# Side-chain swaps in a minibinder for ribose 5-phosphate isomerase B

The target is bacterial ribose 5-phosphate isomerase B.

Target sequence: MKIAIASDHAGFKYKELVKKYLSSKQIEFEDFGTSDEQLCDYPDYIAPAARALQERKVDRLIVLGGSGNGEAIVANRFRGVRCCLCLNVEMARLARMHNDSNAISIGQRLIGEDQLLTIVDTWIDTNFEGGRHARRIAKIDSSALQSSTNSIASSLAKTRN

Starting binder: HERYDYDYDDDEEGEARRRKRIKELLKEVKKNDGDEESWEELWKFLKEEREEARRRYERRRYQ

Here is the predicted structure of the unmutated complex.
Amino acid sequence: MKIAIASDHAGFKYKELVKKYLSSKQIEFEDFGTSDEQLCDYPDYIAPAARALQERKVDRLIVLGGSGNGEAIVANRFRGVRCCLCLNVEMARLARMHNDSNAISIGQRLIGEDQLLTIVDTWIDTNFEGGRHARRIAKIDSSALQSSTNSIASSLAKTRN
Amino acid sequence: HERYDYDYDDDEEGEARRRKRIKELLKEVKKNDGDEESWEELWKFLKEEREEARRRYERRRYQ
């Protein structure tokens, strides 16, 4: 398992702690930044990491920010990325069991350092349940393709030129 | 023999104890510059947390 990890400045300290945890468990990761706590724009770091997951260069993605909302939004713009905002252990477990989450978003300002590693550890080790959940998940990308990229709408747009 | 509806939430007390223990283990990791023994104590505890959470979920699901 190889994990992409990224943050903006507001998630930087928790990103560095998660990296130490992953190293201690001999889990391979790639850090997409940021590299310090200087103010930055979260899409600059989250997008390349989410693209690496989309392109299957990594198996999972962990993104961190102040609340984690913006990071989750950016990550979920990438087809095939299923990023869940996790504020507690239960959210992390259900993200795996029910949603086959391949990405999580963590808010450094919203959870304690003492909760951080429990969330990450639970998310890493929890299996997807399959069954009815697999059927529902299969509709995520097909529903978005029909509504956001819409191959019919794309064909119609070409003829309107 | 009485219900504890107005008493402590055992889950909240247990969570507070677990969070305190994780803080202590993280302090040891930092104090020992991330040595293998300090990380292993934290991993063992996180594993027990994960297993207990899974057992509680399964009990609620089948209740």

All structures and binding outcomes here were computed, and none was measured experimentally.

## 1. Leu46 to Glu

The starting binder served as the reference, the design to beat. Its Leu46, on helix 2, nestled against the target's Tyr21, Leu117, Thr118 and Asp121. The calculation strongly disfavored a swap to Glu. No reliable pose emerged, probably because a carboxylate suited neither this largely nonpolar patch nor the neighboring acid.

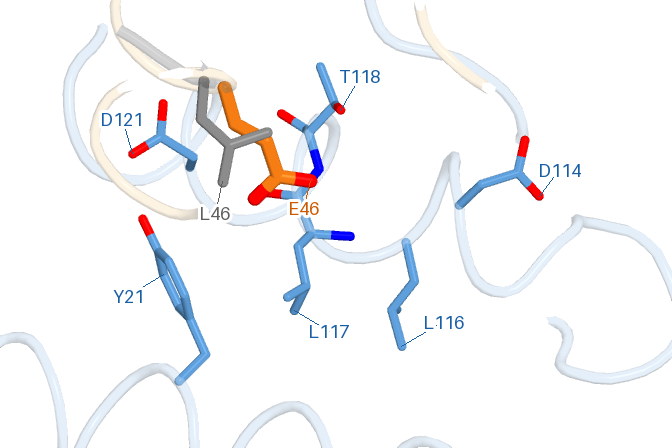
Binder Leu46 (old, gray) to Glu (new, orange), overlaid on the earlier pose beside target Tyr21, Leu117, Thr118 and Asp121 (blue). These views use one predicted model apiece and draw its polar contacts as dashes; the discussion ignores those that don't recur across predictions.

## 2. Val29 to Ile and Ala53 to Asn

The binder's Val29, on helix 1, had no lasting contact with the target, while Ala53, on helix 2, grazed the target's Arg93. The calculation was indifferent to this candidate. Ile29 stayed clear and Asn53 only brushed Arg93, so the larger side chains apparently added nothing.

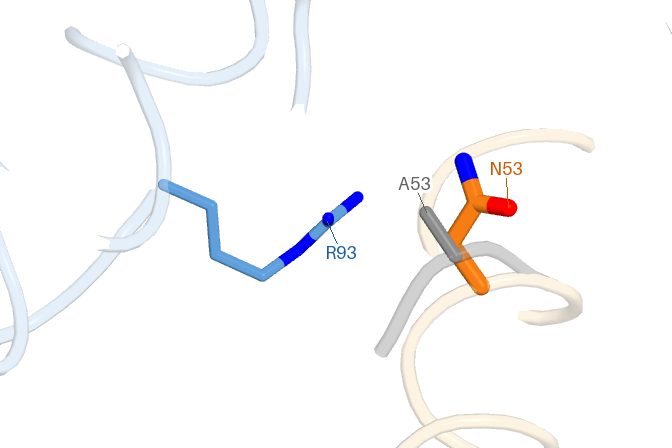
Binder Ala53 to Asn, beside target Arg93.

## 3. Arg19 to Leu and Tyr57 to Met

On helix 1, Arg19 lay against target Asp114 and Gln115, forming a salt bridge with the aspartate. On helix 2, Tyr57 rested on target Leu94 and Met97 and hydrogen-bonded to His98. The pair of swaps was disfavored, and the candidate's pose was uncertain. Each removed a polar group, so either could have been responsible.

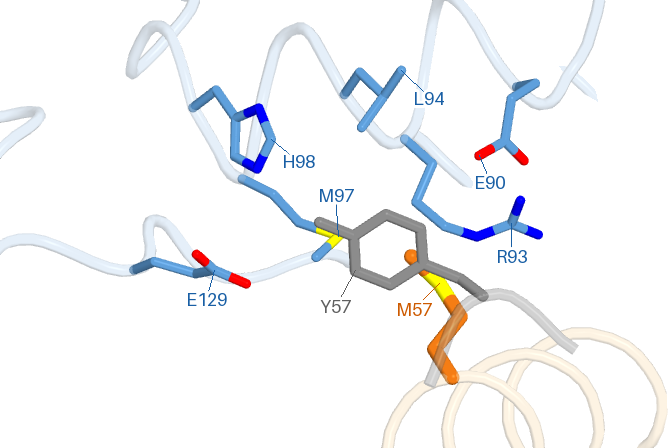
Binder Tyr57 to Met, near target Leu94, Met97 and His98.

## 4. Arg54 to Gln

Arg54, on helix 2, just reached the target's Arg93. The calculation strongly favored Gln, and this candidate became the reference.

Gln54 only skimmed target Arg93 and Met97, but binder Leu26 gained contact with target Leu117, and binder Tyr57 a hydrogen bond to target Glu129. Removing a positive charge beside Arg93 may have relieved repulsion and let the binder settle.

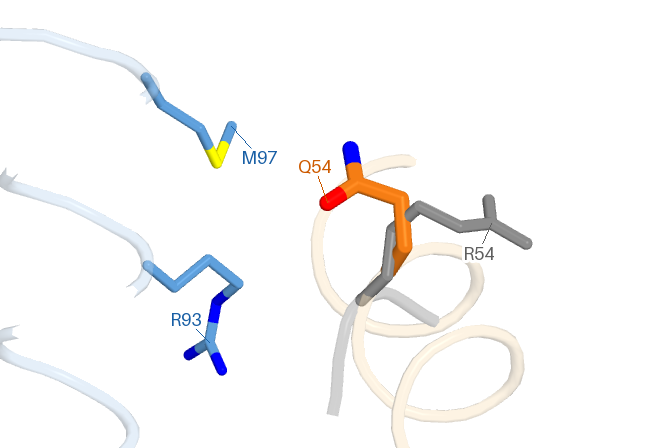
Binder Arg54 to Gln, beside target Arg93 and Met97.

## 5. Arg19 to Gln

In the new reference, Arg19 also hydrogen-bonded to target Gln115, alongside its salt bridge to Asp114. Gln was disfavored here. It made only glancing contact with those residues, suggesting that polarity could not substitute for arginine's charge and reach.

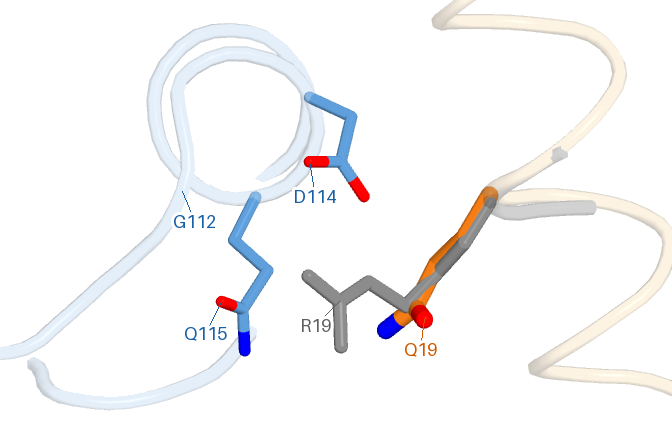
Binder Arg19 to Gln, near target Asp114 and Gln115.

## 6. Arg19 to Gln and Lys23 to Arg

This candidate combined the previous swap with one at Lys23, a helical turn away, which also leaned on target Asp114. It too was disfavored by the calculation. Arg23 formed a salt bridge with Asp114, but Gln19 again hardly engaged the target. Relocating the bridge apparently could not replace everything Arg19 had supplied.

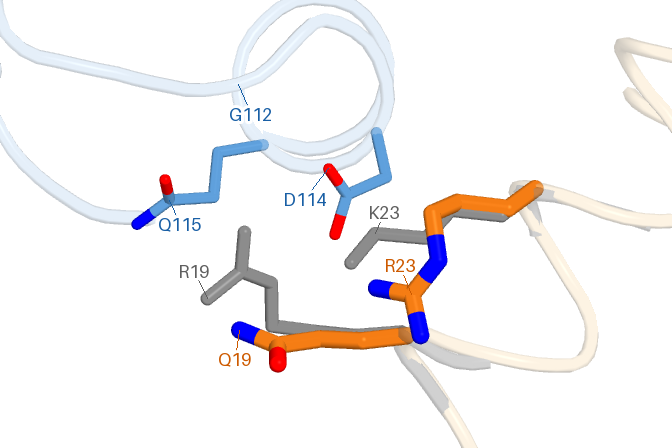
Binder Arg19 to Gln and Lys23 to Arg, near target Asp114 and Gln115.

## 7. Ala53 to Thr

The small Ala53 sat at the fringe of the target's Arg93. Thr was neither favored nor disfavored, so the reference stood. Thr53 pressed against Arg93 and binder Gln54 gained a hydrogen bond to it, while binder Tyr57 lost its bond to target Glu129. These changes may have canceled out.

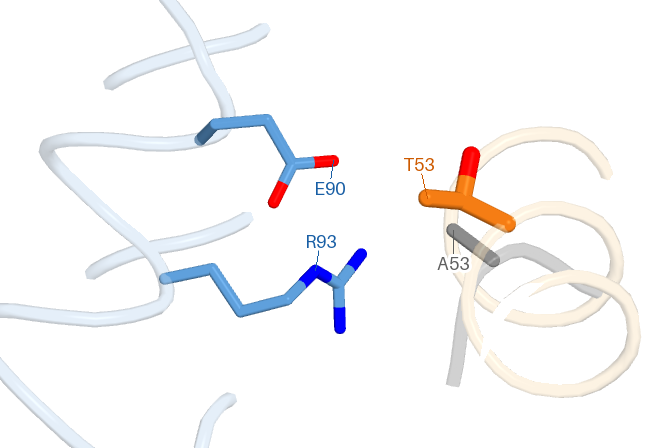
Binder Ala53 to Thr, near target Glu90 and Arg93.

## 8. Trp43 to Arg

Trp43, on helix 2, covered target Tyr21, Ser24 and Lys25 and hydrogen-bonded to Ser24. The calculation showed no real preference, and the swap was not kept.

Arg43 left Tyr21 but stayed against Ser24 and Lys25, adding a hydrogen bond to the Ser24 backbone. Binder Trp39 gained contact with target Leu117 as binder Leu26 lost it, and Arg19 lost its bond to target Gln115. An aromatic ring seemed dispensable at position 43.

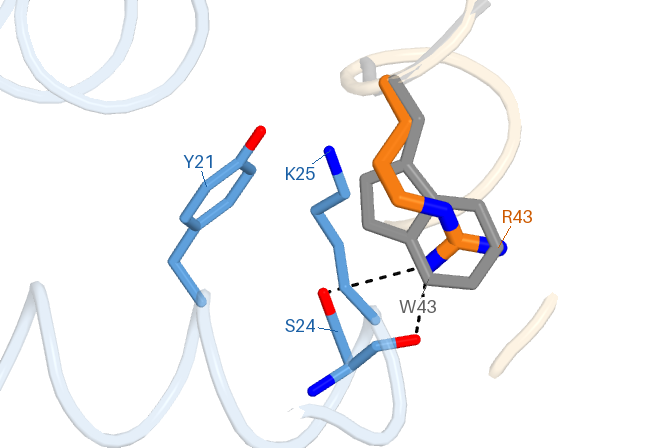
Binder Trp43 to Arg, beside target Tyr21, Ser24 and Lys25.

## 9. Arg3 to Glu and Arg19 to Gln

Arg3, early in helix 1, had no persistent partner on the target, whereas Arg19 held target Asp114 and Gln115. The calculation disfavored the combination. Glu3 remained unengaged, and Gln19 touched Asp114 without a salt bridge. Since Gln19 alone had also been disfavored, it was the likelier cause.

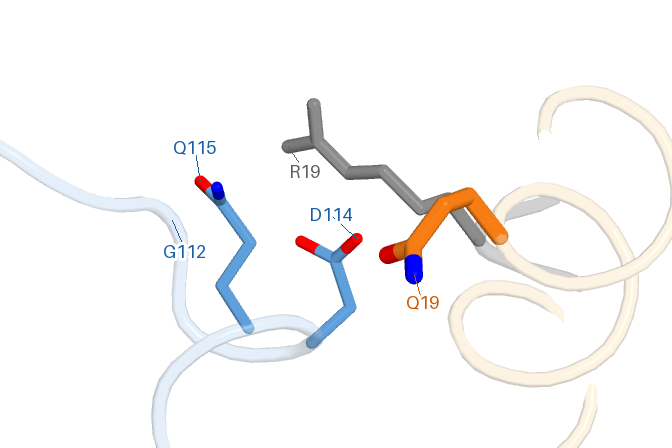
Binder Arg19 to Gln, with target Gly112, Asp114 and Gln115.

## 10. Arg19 to Thr and Tyr57 to Phe

Arg19 was paired with target Asp114 and Gln115, while Tyr57 lay on target Met97 and hydrogen-bonded to His98 and Glu129. This candidate was heavily disfavored.

Thr19 scarcely reached Asp114. Phe57 sat against Leu94 and Met97 but, lacking a hydroxyl, lost the hydrogen bonds. Binder Leu26 also parted from target Leu17, and binder Trp43 from target Tyr21. Polar losses on both helices probably contributed, though their shares could not be separated.

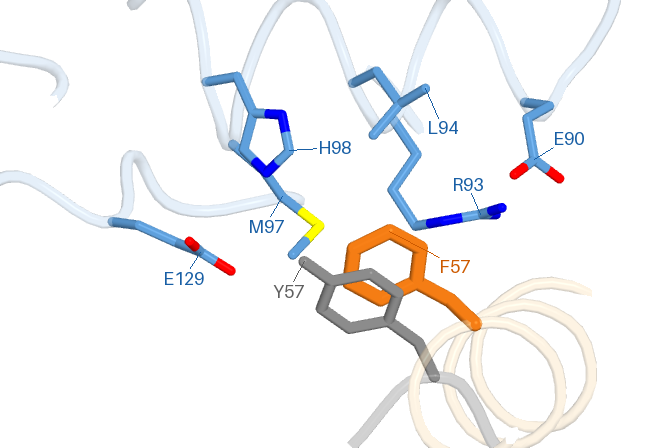
Binder Tyr57 to Phe, near target Leu94, Met97, His98 and Glu129.

## 11. Lys30 to His

Lys30, on helix 1, formed a salt bridge with the target's Glu113. The swap was disfavored by the calculation. His30 merely brushed target Leu17 and Glu113, probably because histidine is shorter and usually uncharged.

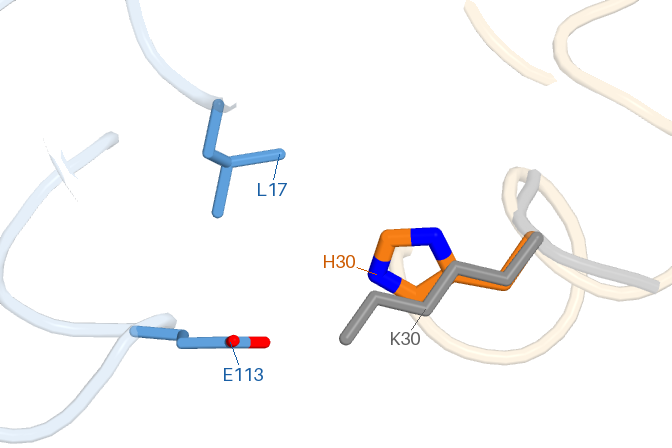
Binder Lys30 to His, near target Leu17 and Glu113.

## 12. His1 to Met

His1, at the binder's N-terminus, made no regular contact with the target. The calculation disfavored Met. The new residue was equally detached, although binder Trp43 lost contact with target Tyr21. The contacts offered no clear explanation for this distant effect.

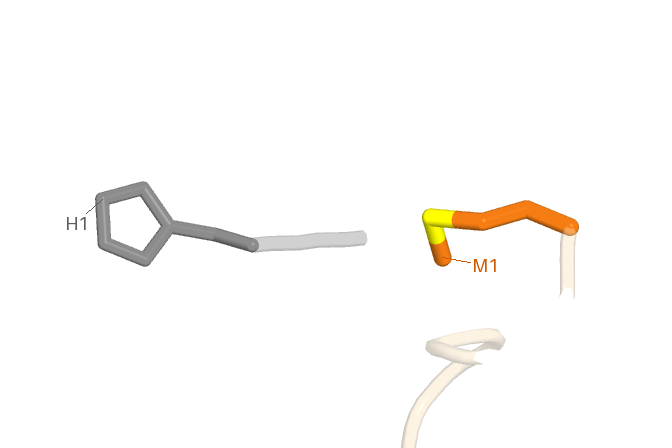
Binder His1 to Met, with the old binder overlaid on the new pose and no target residue close enough to draw.

## 13. Leu26 to Ser and Leu46 to Met

Leu26, on helix 1, fitted against target Leu17, Glu113 and Leu117, and Leu46 against target Tyr21, Thr118 and Asp121. Swapping both was strongly disfavored and left no dependable pose. Small, polar Ser likely gave up hydrophobic contact, and flexible Met may have fitted less snugly, but neither was tested alone.

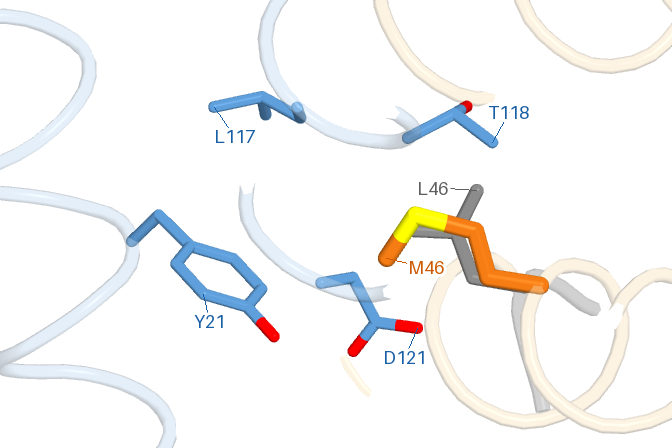
Binder Leu46 to Met, near target Tyr21, Leu117, Thr118 and Asp121.

## 14. Trp43 to Arg and Glu49 to Thr

Trp43 lay over target Tyr21, Ser24 and Lys25, while Glu49, also on helix 2, had no stable target contact. The calculation favored this candidate, which became the reference, with Gln54 retained.

Arg43 again hydrogen-bonded to Ser24, including its backbone, and Thr49 remained out of contact. Binder Arg50 was no longer close to the target's like-charged Lys25, which may have eased repulsion. Because Arg43 alone had been neutral, the gain seemed to need Thr49, either by itself or in combination.

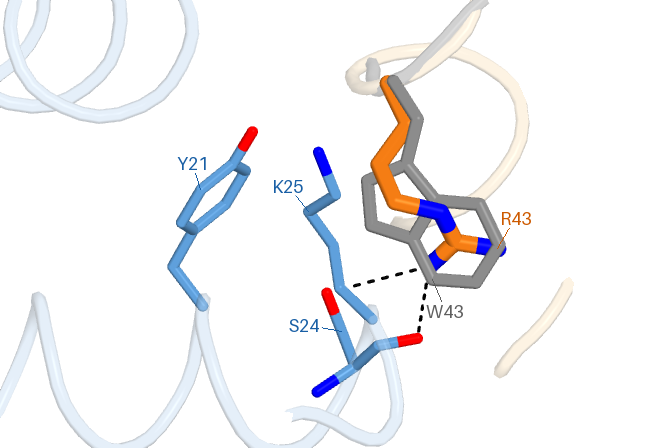
Binder Trp43 to Arg, with target Tyr21, Ser24 and Lys25.

## 15. Arg50 to Ala

Arg50, on helix 2, formed salt bridges with target Asp121 and Asp125 and lay against Thr122. Ala was sharply disfavored. Its methyl group only grazed target Arg93, Asp121 and Thr122, and the lost charge pairing most likely explained the drop.

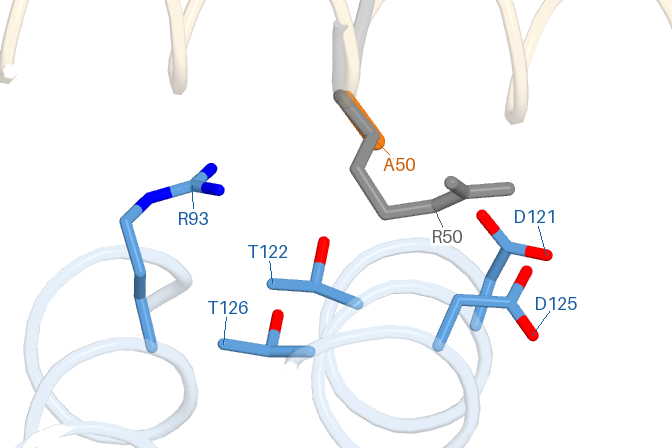
Binder Arg50 to Ala, near target Arg93, Asp121, Thr122 and Asp125.

## 16. Lys23 to Arg

Lys23 rested against the target's Asp114, this time with Arg19 intact. The calculation rated the candidate about level with the reference, which was kept. Arg23 added a salt bridge to Asp114, perhaps redundant because Arg19 already supplied one.

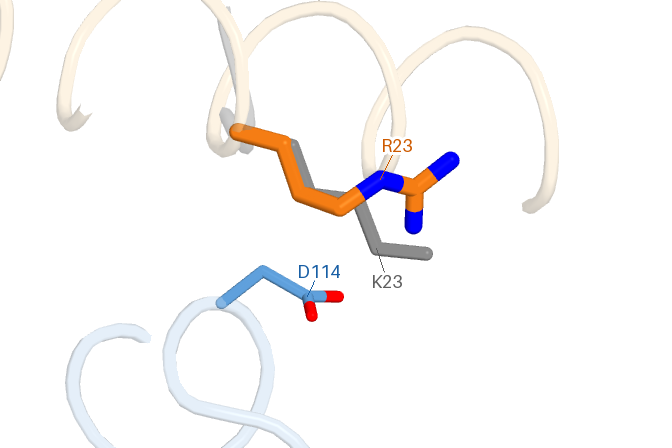
Binder Lys23 to Arg, beside target Asp114.

## The resulting design

The best design carried Trp43 to Arg, Glu49 to Thr and Arg54 to Gln. The calculation strongly favored it over the start, and its interface was predicted with confidence.

Final binder: HERYDYDYDDDEEGEARRRKRIKELLKEVKKNDGDEESWEELRKFLKETREEAQRRYERRRYQ

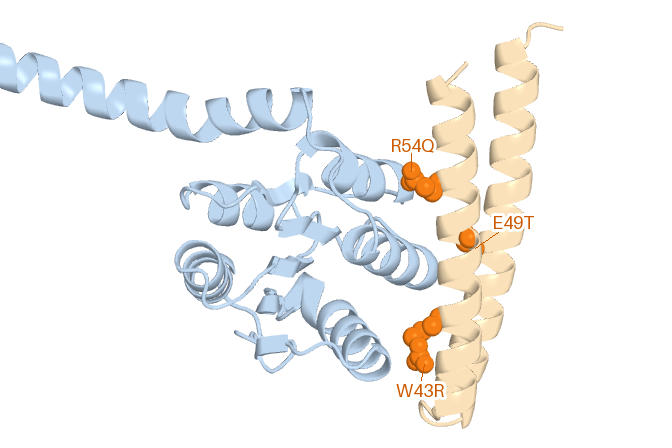
The final complex, with the target pale blue, the binder pale orange and the changed side chains as orange spheres.

## What this target wants

The predictions favored long, positive binder side chains facing the target's acids: Arg19 at Asp114, Lys30 at Glu113, and Arg50 at Asp121 and Asp125. Between them, hydrophobic residues carried the packing, with binder Leu46 on target Tyr21 and Leu117, and binder Leu26 on target Leu17 and Leu117. Binder Trp39 also lay against target Tyr21 but was never varied.

Near the target's Arg93, neutral Gln54 was much preferred to Arg, and in the final model it hydrogen-bonded there. Binder Tyr57 offered a ring to target Met97 and a hydroxyl to His98 and Glu129, although it was only ever swapped together with Arg19. Position 43 accepted Trp or Arg, both hydrogen-bonding to target Ser24, and Arg was favored when paired with Thr49.

The predictions argued against placing an acid at position 46 or putting shorter, uncharged side chains at 19, 30 or 50. Extra contacts at 23 or 53 brought no computed gain.